# A nanobody against a gamma-butyrobetaine hydroxylase-like domain

The target is a gamma-butyrobetaine hydroxylase-like N-terminal domain-containing protein from Actinomycetota.

Target sequence: MSPSASERQPDVTDITIERATMELRLEFDDGLSGTIGLTELRLNCPCATCRAARQAGRAPWPTSNSQQTLELTDASLVGAWGLGITWNDGHATGIYPFASLHDWIRLGRPGFTPDSGLGN

Starting nanobody, numbered sequentially along the chain: QVQLQESGGGLVQAGGSLRLSCAASGRISWEGVMGWYRQAPGKEREFVATILPRTNTNYADSVKGRFTISRDNAKNTVYLQMNSLKPEDTAVYYCAATNKIRKTGTYPVSDMDYWGQGTQVTVSS

Predicted starting complex, target first:
């Protein structure tokens, strides 16, 4: 944990769903902003089932009988810390921490660095 | 692209209740932020309440504890239950929607993309 009370994890301020480009636009209170593609969000869903699929070398989407057109059907805030997304394939278990989305935009990829899990 | 239709306005005595409804049509699959705004005669349109699809709500201080916003996602309909109504609640009430989710939960008039035609609420003393 940073010793300064004014230095905290950046927080999201705005989330915009851009259906025409299939992107999620995020803006944070530290001035960082950017977009993440909806397909990339689905492929990198942080839920246990999707993590297990990726660890096994399988893409979590599409399933063997799925239509390829992906759609976001719902997005909502989960507590003060994350974004919940529901997809048209029925998948709804992914909650994306804002800290992880911030790292993603800053790094340009779904990145996990040795420092991304600092709880101190 | 989103079309909003309000209903449920009318005349009520002070202390009474009304329930407003707003049905949305069009691009309902993503379920953006919806809310209620009001405009009293001679005043600017002001925020009343907003709701995100799952449960996040926000209210103007003047209506907290008296008004409740709720949402039926199956019907893509947002409701405003107005209790303990006061003459100063008299206004045209507008439904509005946006595809933007703000962390603060505050949605000024300028952030809303779609508007209904309004429904009159009149509270007599």
């Amino acid at each position: 944990m940073s010793p300064s009370a004014s230095e905290r994890q950046p927080d999201v301020t705005d989330i915009t769903i851009e259906r025409a480009t299939m992107e999620l636009r995020l803006e944070f209170d530290d001035g960082l902003s950017g977009t993440i593609g909806l397909t990339e969000l689905r492929l990198n869903c942080p839920c246990a089932t999707c993590r297990a699929a990726r660890q096994a070398g399988r893409a979590p989407w599409p399933t063997s009988n799925s239509q390829q057109t992906l759609e976001l059907t719902d997005a909502s805030l989960v507590g003060a810390w994350g974004l919940g997304i529901t997809w048209n394939d029925g998948h709804a278990t992914g909650i994306y921490p804002f800290a992880s989305l911030h790292d993603w935009i800053r790094l340009g990829r779904p990145g996990f660095t040795p420092d991304s899990g600092l709880g101190n | 692209q989103v079309q909003l239709q309000e209903s449920g306005g009318g005349l009520v005595q002070a202390g009474g209740s009304l329930r407003l409804s707003c049905a949305a049509s069009g691009r309902i699959s993503w379920e953006g932020v919806m809310g209620w705004y009001r405009q009293a005669p001679g005043k600017e349109r002001e925020f009343v309440a907003t709701i995100l699809p799952r449960t996040n709500t926000n209210y103007a201080d003047s209506v907290k504890g008296r008004f409740t916003i709720s949402r039926d996602n199956a019907k893509n309909t947002v409701y405003l239950q107005m209790n303990s109504l006061k003459p100063e609640d008299t206004a045209v009430y507008y439904c509005a929607a946006t595809n933007k989710i703000r962390k603060t939960g505050t949605y000024p008039v300028s952030d809303m993309d779609y508007w209904g035609q309004g429904t009159q609420v009149t509270v007599s003393s």

All structures and outcomes here come from computational predictions of the interface, not from measurements.

## CDR3 and CDR1 along target residues 11 to 19

Round 1 tries Lys103Asn in CDR3. The lysine forms a salt bridge with target Asp11, rests against Val12, Thr13, Ala80 and Phe98, and hydrogen-bonds to the backbones of Thr13 and Ala80. The variant is expected to be a weaker binder, so the starting design stays. The prediction cannot place it reliably, probably because a short, neutral asparagine supplies neither the reach nor the charge of lysine.

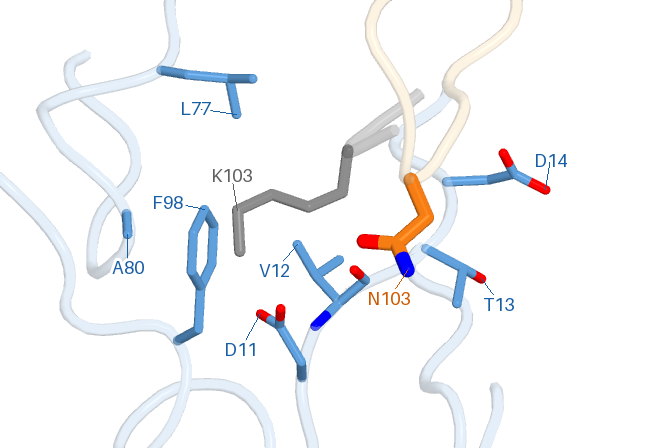
Lys103Asn overlaid on the earlier pose, with the old side chain gray, the new one orange and target residues, including Asp11, Thr13 and Phe98, blue. Throughout, dashed lines are the polar contacts of just the one model drawn; the discussion ignores those that don't recur across predictions.

Round 2 makes Gly32Pro in CDR1, where the glycine has no consistent contact with the target. The result is expected to be a much stronger binder and becomes the best design so far. Pro32 and binder Asn99 now lie against target Ile17, and binder Ile28 meets target Arg19. Proline adds nonpolar surface and restricts the backbone, which may hold the loop in a shape that fits.

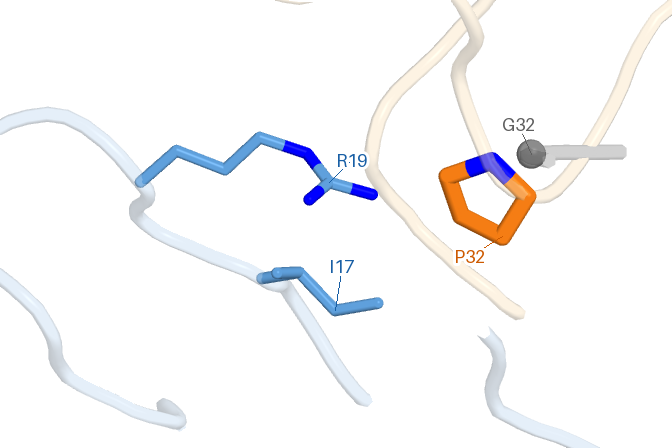
Gly32Pro with target Ile17 and Arg19.

In round 3, Lys103Tyr puts a ring in place of the lysine that pairs with target Asp11 and touches Val12 and Phe98. A much weaker binder is expected, and the swap is dropped. The variant has no dependable position on the target. With asparagine also doing poorly, the site seems to need a slender, positive side chain.

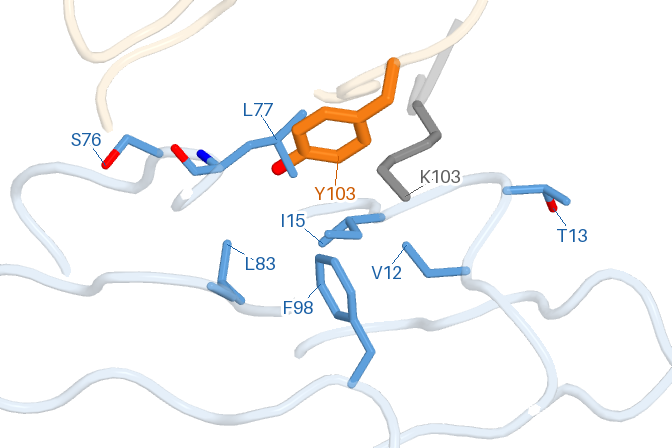
Lys103Tyr overlaid on the earlier pose, near target Val12, Thr13, Leu77 and Phe98.

## Around target Ile17, Thr73 and Asp74

Round 4 is Trp30Thr, at a CDR1 tryptophan that leans on target Thr73 and Asp74. This design is expected to be a far weaker binder and is set aside. Its placement is uncertain, plausibly because a small, branched threonine cannot cover the same surface.

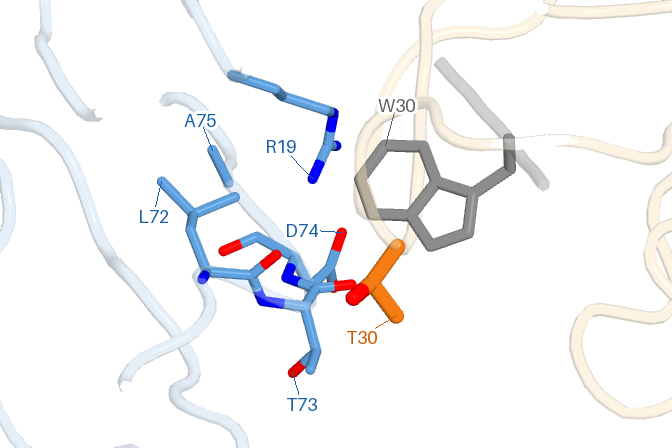
Trp30Thr on the earlier pose, beside target Arg19, Thr73 and Asp74.

Round 5 tests Asn99Asp in CDR3. The asparagine touches target Ile17 and hydrogen-bonds to its backbone through both main chain and side chain. The swap is expected to give a much weaker binder, so Asn99 stays.

Asp99 keeps the main-chain bond and gains a salt bridge with target Arg19, but the side-chain bond is gone. Binder Ile28 and Pro32 lose their contacts with target Arg19 and Ile17. Binder Glu31 gains a backbone bond to target Thr73 while coming close to the like-charged Asp74. Aspartate lacks the amide's hydrogen-bond donor, and the new salt bridge apparently cannot offset that loss and the changes in CDR1.

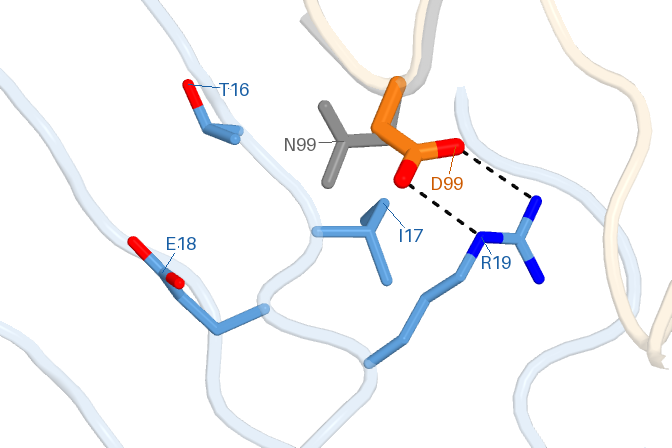
Asn99Asp with target Thr16, Ile17, Glu18 and Arg19.

Round 6, Trp30Asn, trades the ring lying on target Thr73 and Asp74 for a small amide. The expectation is a much weaker binder, and the tryptophan is retained. No clear binding arrangement emerges, which suggests that a short polar group cannot stand in for the ring.

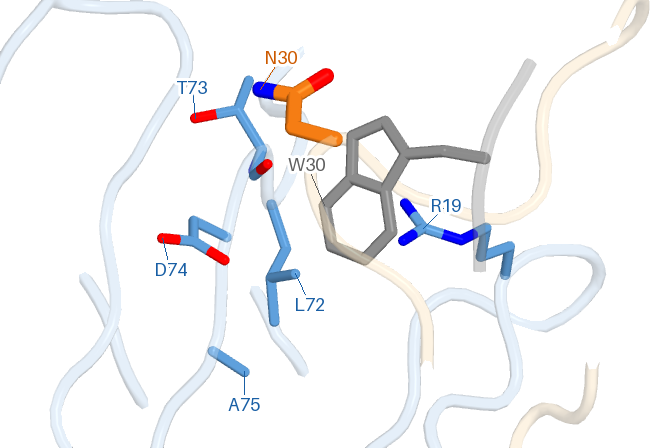
Trp30Asn on the earlier pose, with target Arg19 and Leu72 to Ala75.

## CDR2 and CDR3 near target Ser76 and Asp14

Round 7 makes Arg54Tyr in CDR2, where the arginine only grazes target Ser76 in the best design so far. The variant is expected to be a far weaker binder and is not kept. It cannot be positioned with confidence, and so light a contact does not explain why. Charge may matter, since Arg54 forms a salt bridge with target Asp74 in the starting design.

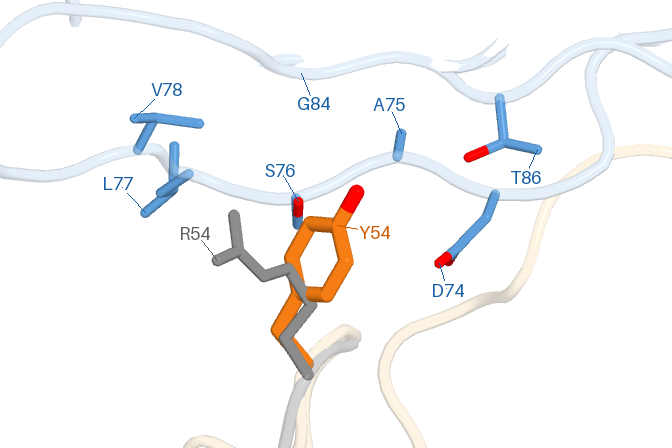
Arg54Tyr overlaid on the earlier pose, near target Asp74, Ser76 and Thr86.

In round 8, Lys100Trp replaces a CDR3 lysine that sits against target Asp14. A much weaker binder is expected, leaving the best design so far unchanged. The modelled complex is unreliable, but a likely cause is the loss of a positive charge beside an acidic residue, perhaps compounded by bulk.

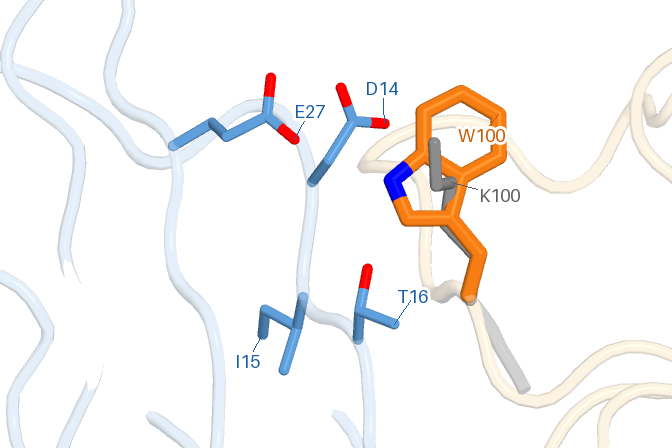
Lys100Trp on the earlier pose, with target Asp14, Ile15, Thr16 and Glu27.

Round 9 tries Lys100Tyr, a smaller ring bearing a hydroxyl, at the same contact with target Asp14. It too is expected to be a much weaker binder and is discarded. Its contacts cannot be trusted, though the two aromatic swaps together suggest that a neutral ring suits this acidic patch poorly.

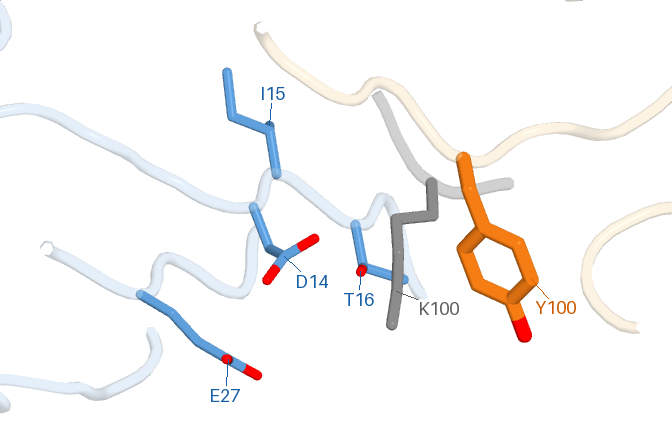
Lys100Tyr with target Asp14, Ile15, Thr16 and Glu27.

Round 10, Arg54Ser, shortens the side chain that brushes target Ser76. This is expected to make a far weaker binder, so Arg54 remains. The prediction settles on no convincing placement. Since large and small neutral replacements both fare badly, arginine's charge may be what counts.

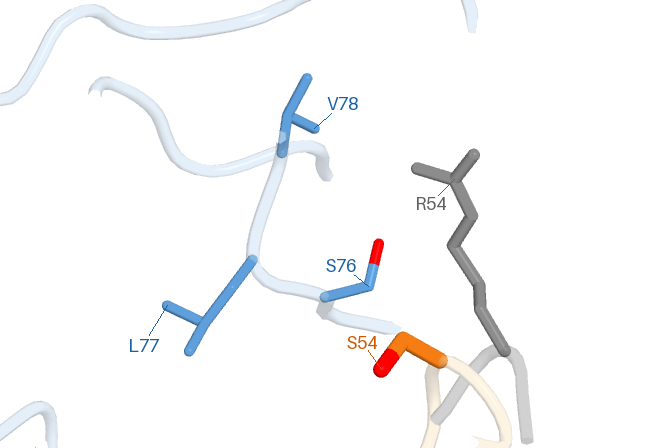
Arg54Ser on the earlier pose, beside target Ser76, Leu77 and Val78.

## CDR1 against the target strand at Thr73

Round 11 tests Trp30Gln, placing a longer amide where the tryptophan meets target Thr73 and Asp74. The design is expected to be a much weaker binder and is dropped. How it would sit is unclear, and extra length seems no substitute for a broad, flat surface.

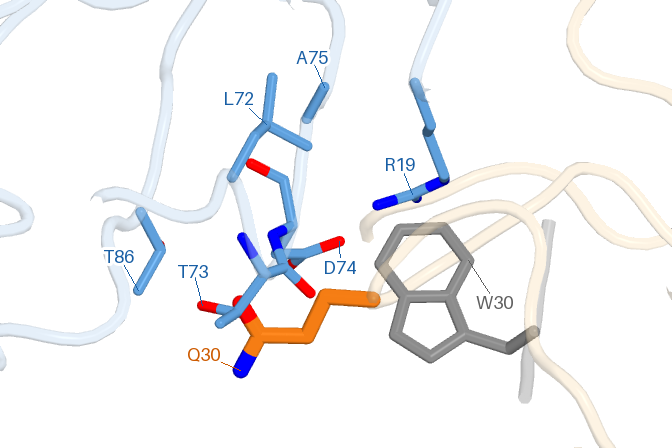
Trp30Gln on the earlier pose, near target Arg19, Thr73, Asp74 and Thr86.

In round 12, Trp30Tyr exchanges the indole on target Thr73 and Asp74 for a phenol. The variant is expected to bind about equally well, and the best design so far keeps Trp30. Tyr30 preserves both contacts, hydrogen-bonds to target Asp74 and the Ala75 backbone, and bonds through its own backbone to target Arg19. Binder Arg102 loses its packing against target Asp14. An aromatic ring appears to be the key feature, with the extra hydrogen bonds bringing no net gain.

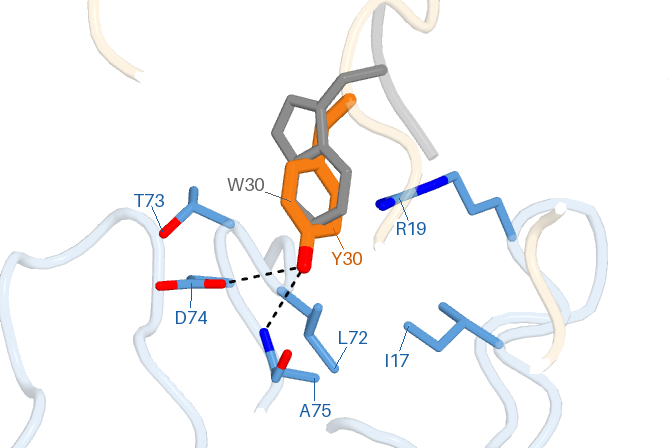
Trp30Tyr with target Arg19, Thr73, Asp74 and Ala75.

Round 13, Trp30Gly, removes the side chain that covers target Thr73 and Asp74. A far weaker binder is expected, and the swap is not adopted. No reliable complex is predicted, consistent with a need for the ring and perhaps with a looser loop.

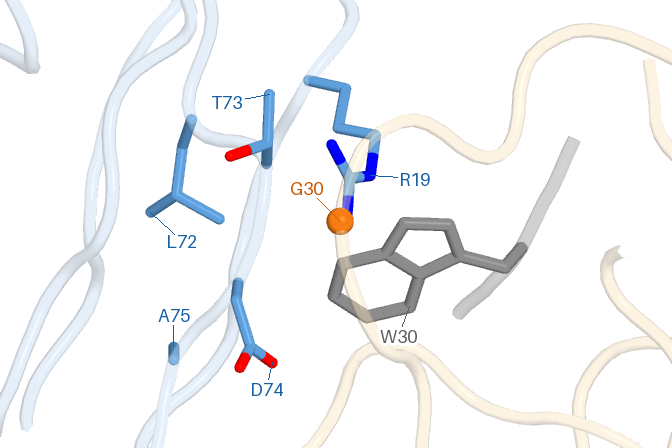
Trp30Gly on the earlier pose, with target Arg19 and Leu72 to Ala75.

## The acidic patches at target Asp14 and Asp74

Round 14 makes Lys100Arg at the lysine resting on target Asp14. This variant is expected to be a stronger binder and, carrying Pro32 as well, becomes the best design so far. Arg100 keeps the contact and forms salt bridges with target Asp14 and Glu27, although binder Arg102 stops packing against Asp14. The broad guanidinium group probably reaches both carboxylates more easily than lysine's amine does.

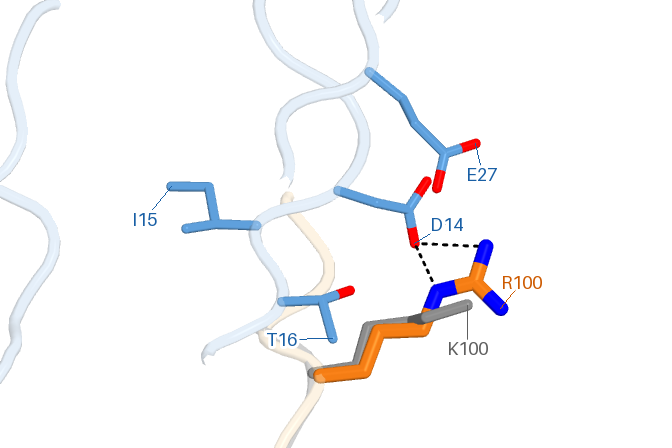
Lys100Arg with target Asp14, Ile15, Thr16 and Glu27.

Round 15 tries Pro53Gly in CDR2, where the proline presses against target Asp74. The result is expected to be a much stronger binder, and the swap is kept. Gly53 only skims target Asp74 and Ala75, but binder Leu52 now settles against target Ser76 and Leu77, and the backbone of binder Trp30 bonds to target Arg19. Binder Arg54 gives up its contact with target Ser76 and a hydrogen bond to Thr86. The benefit is probably indirect, with a freer backbone letting neighbouring residues fit better.

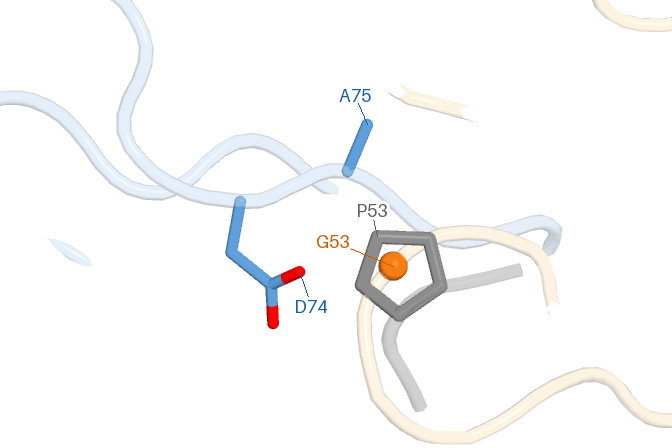
Pro53Gly with target Asp74 and Ala75.

## The whole interface

The best design overall is Gly32Pro + Pro53Gly + Lys100Arg. It is expected to be a much stronger binder than the starting nanobody, and its interface is predicted with confidence.

Final sequence: QVQLQESGGGLVQAGGSLRLSCAASGRISWEPVMGWYRQAPGKEREFVATILGRTNTNYADSVKGRFTISRDNAKNTVYLQMNSLKPEDTAVYYCAATNRIRKTGTYPVSDMDYWGQGTQVTVSS

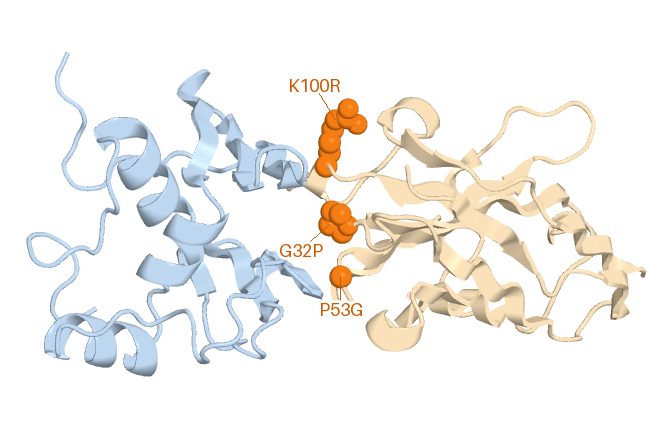
The final complex, with the target pale blue, the binder pale orange and the side chains that differ from the start as orange spheres.

The predictions favor a CDR3 that pairs backbone to backbone with a target strand, joining binder Asn99, Ile101 and Lys103 to target Ile17, Ile15 and Thr13 respectively. Position 99 does better with a donor amide than with an acid, and Ile101 supplies nonpolar contact with target Ile15 and Leu77. Long, positive side chains suit the nearby acids, with binder Lys103 at target Asp11 and Arg102 at Asp14. Arginine is also preferred at position 100, although its salt bridges are not among the final complex's predicted contacts.

In CDR1, the predictions favor tryptophan or tyrosine at position 30, over target Thr73 and Asp74, and proline at 32, against target Ile17. In CDR2 they favor glycine at 53, flanked by Leu52 on target Ala75 to Leu77 and by Arg54, which pairs with target Asp74 in the final complex. Binder Ile28, Asn56 and framework Asn73 add contacts but, like Leu52, Ile101 and Arg102, are not varied here.

The swaps to avoid, by these predictions, are those that remove the ring at binder position 30, put an acid at 99, or replace the positive side chain at 54, 100 or 103 with a neutral one.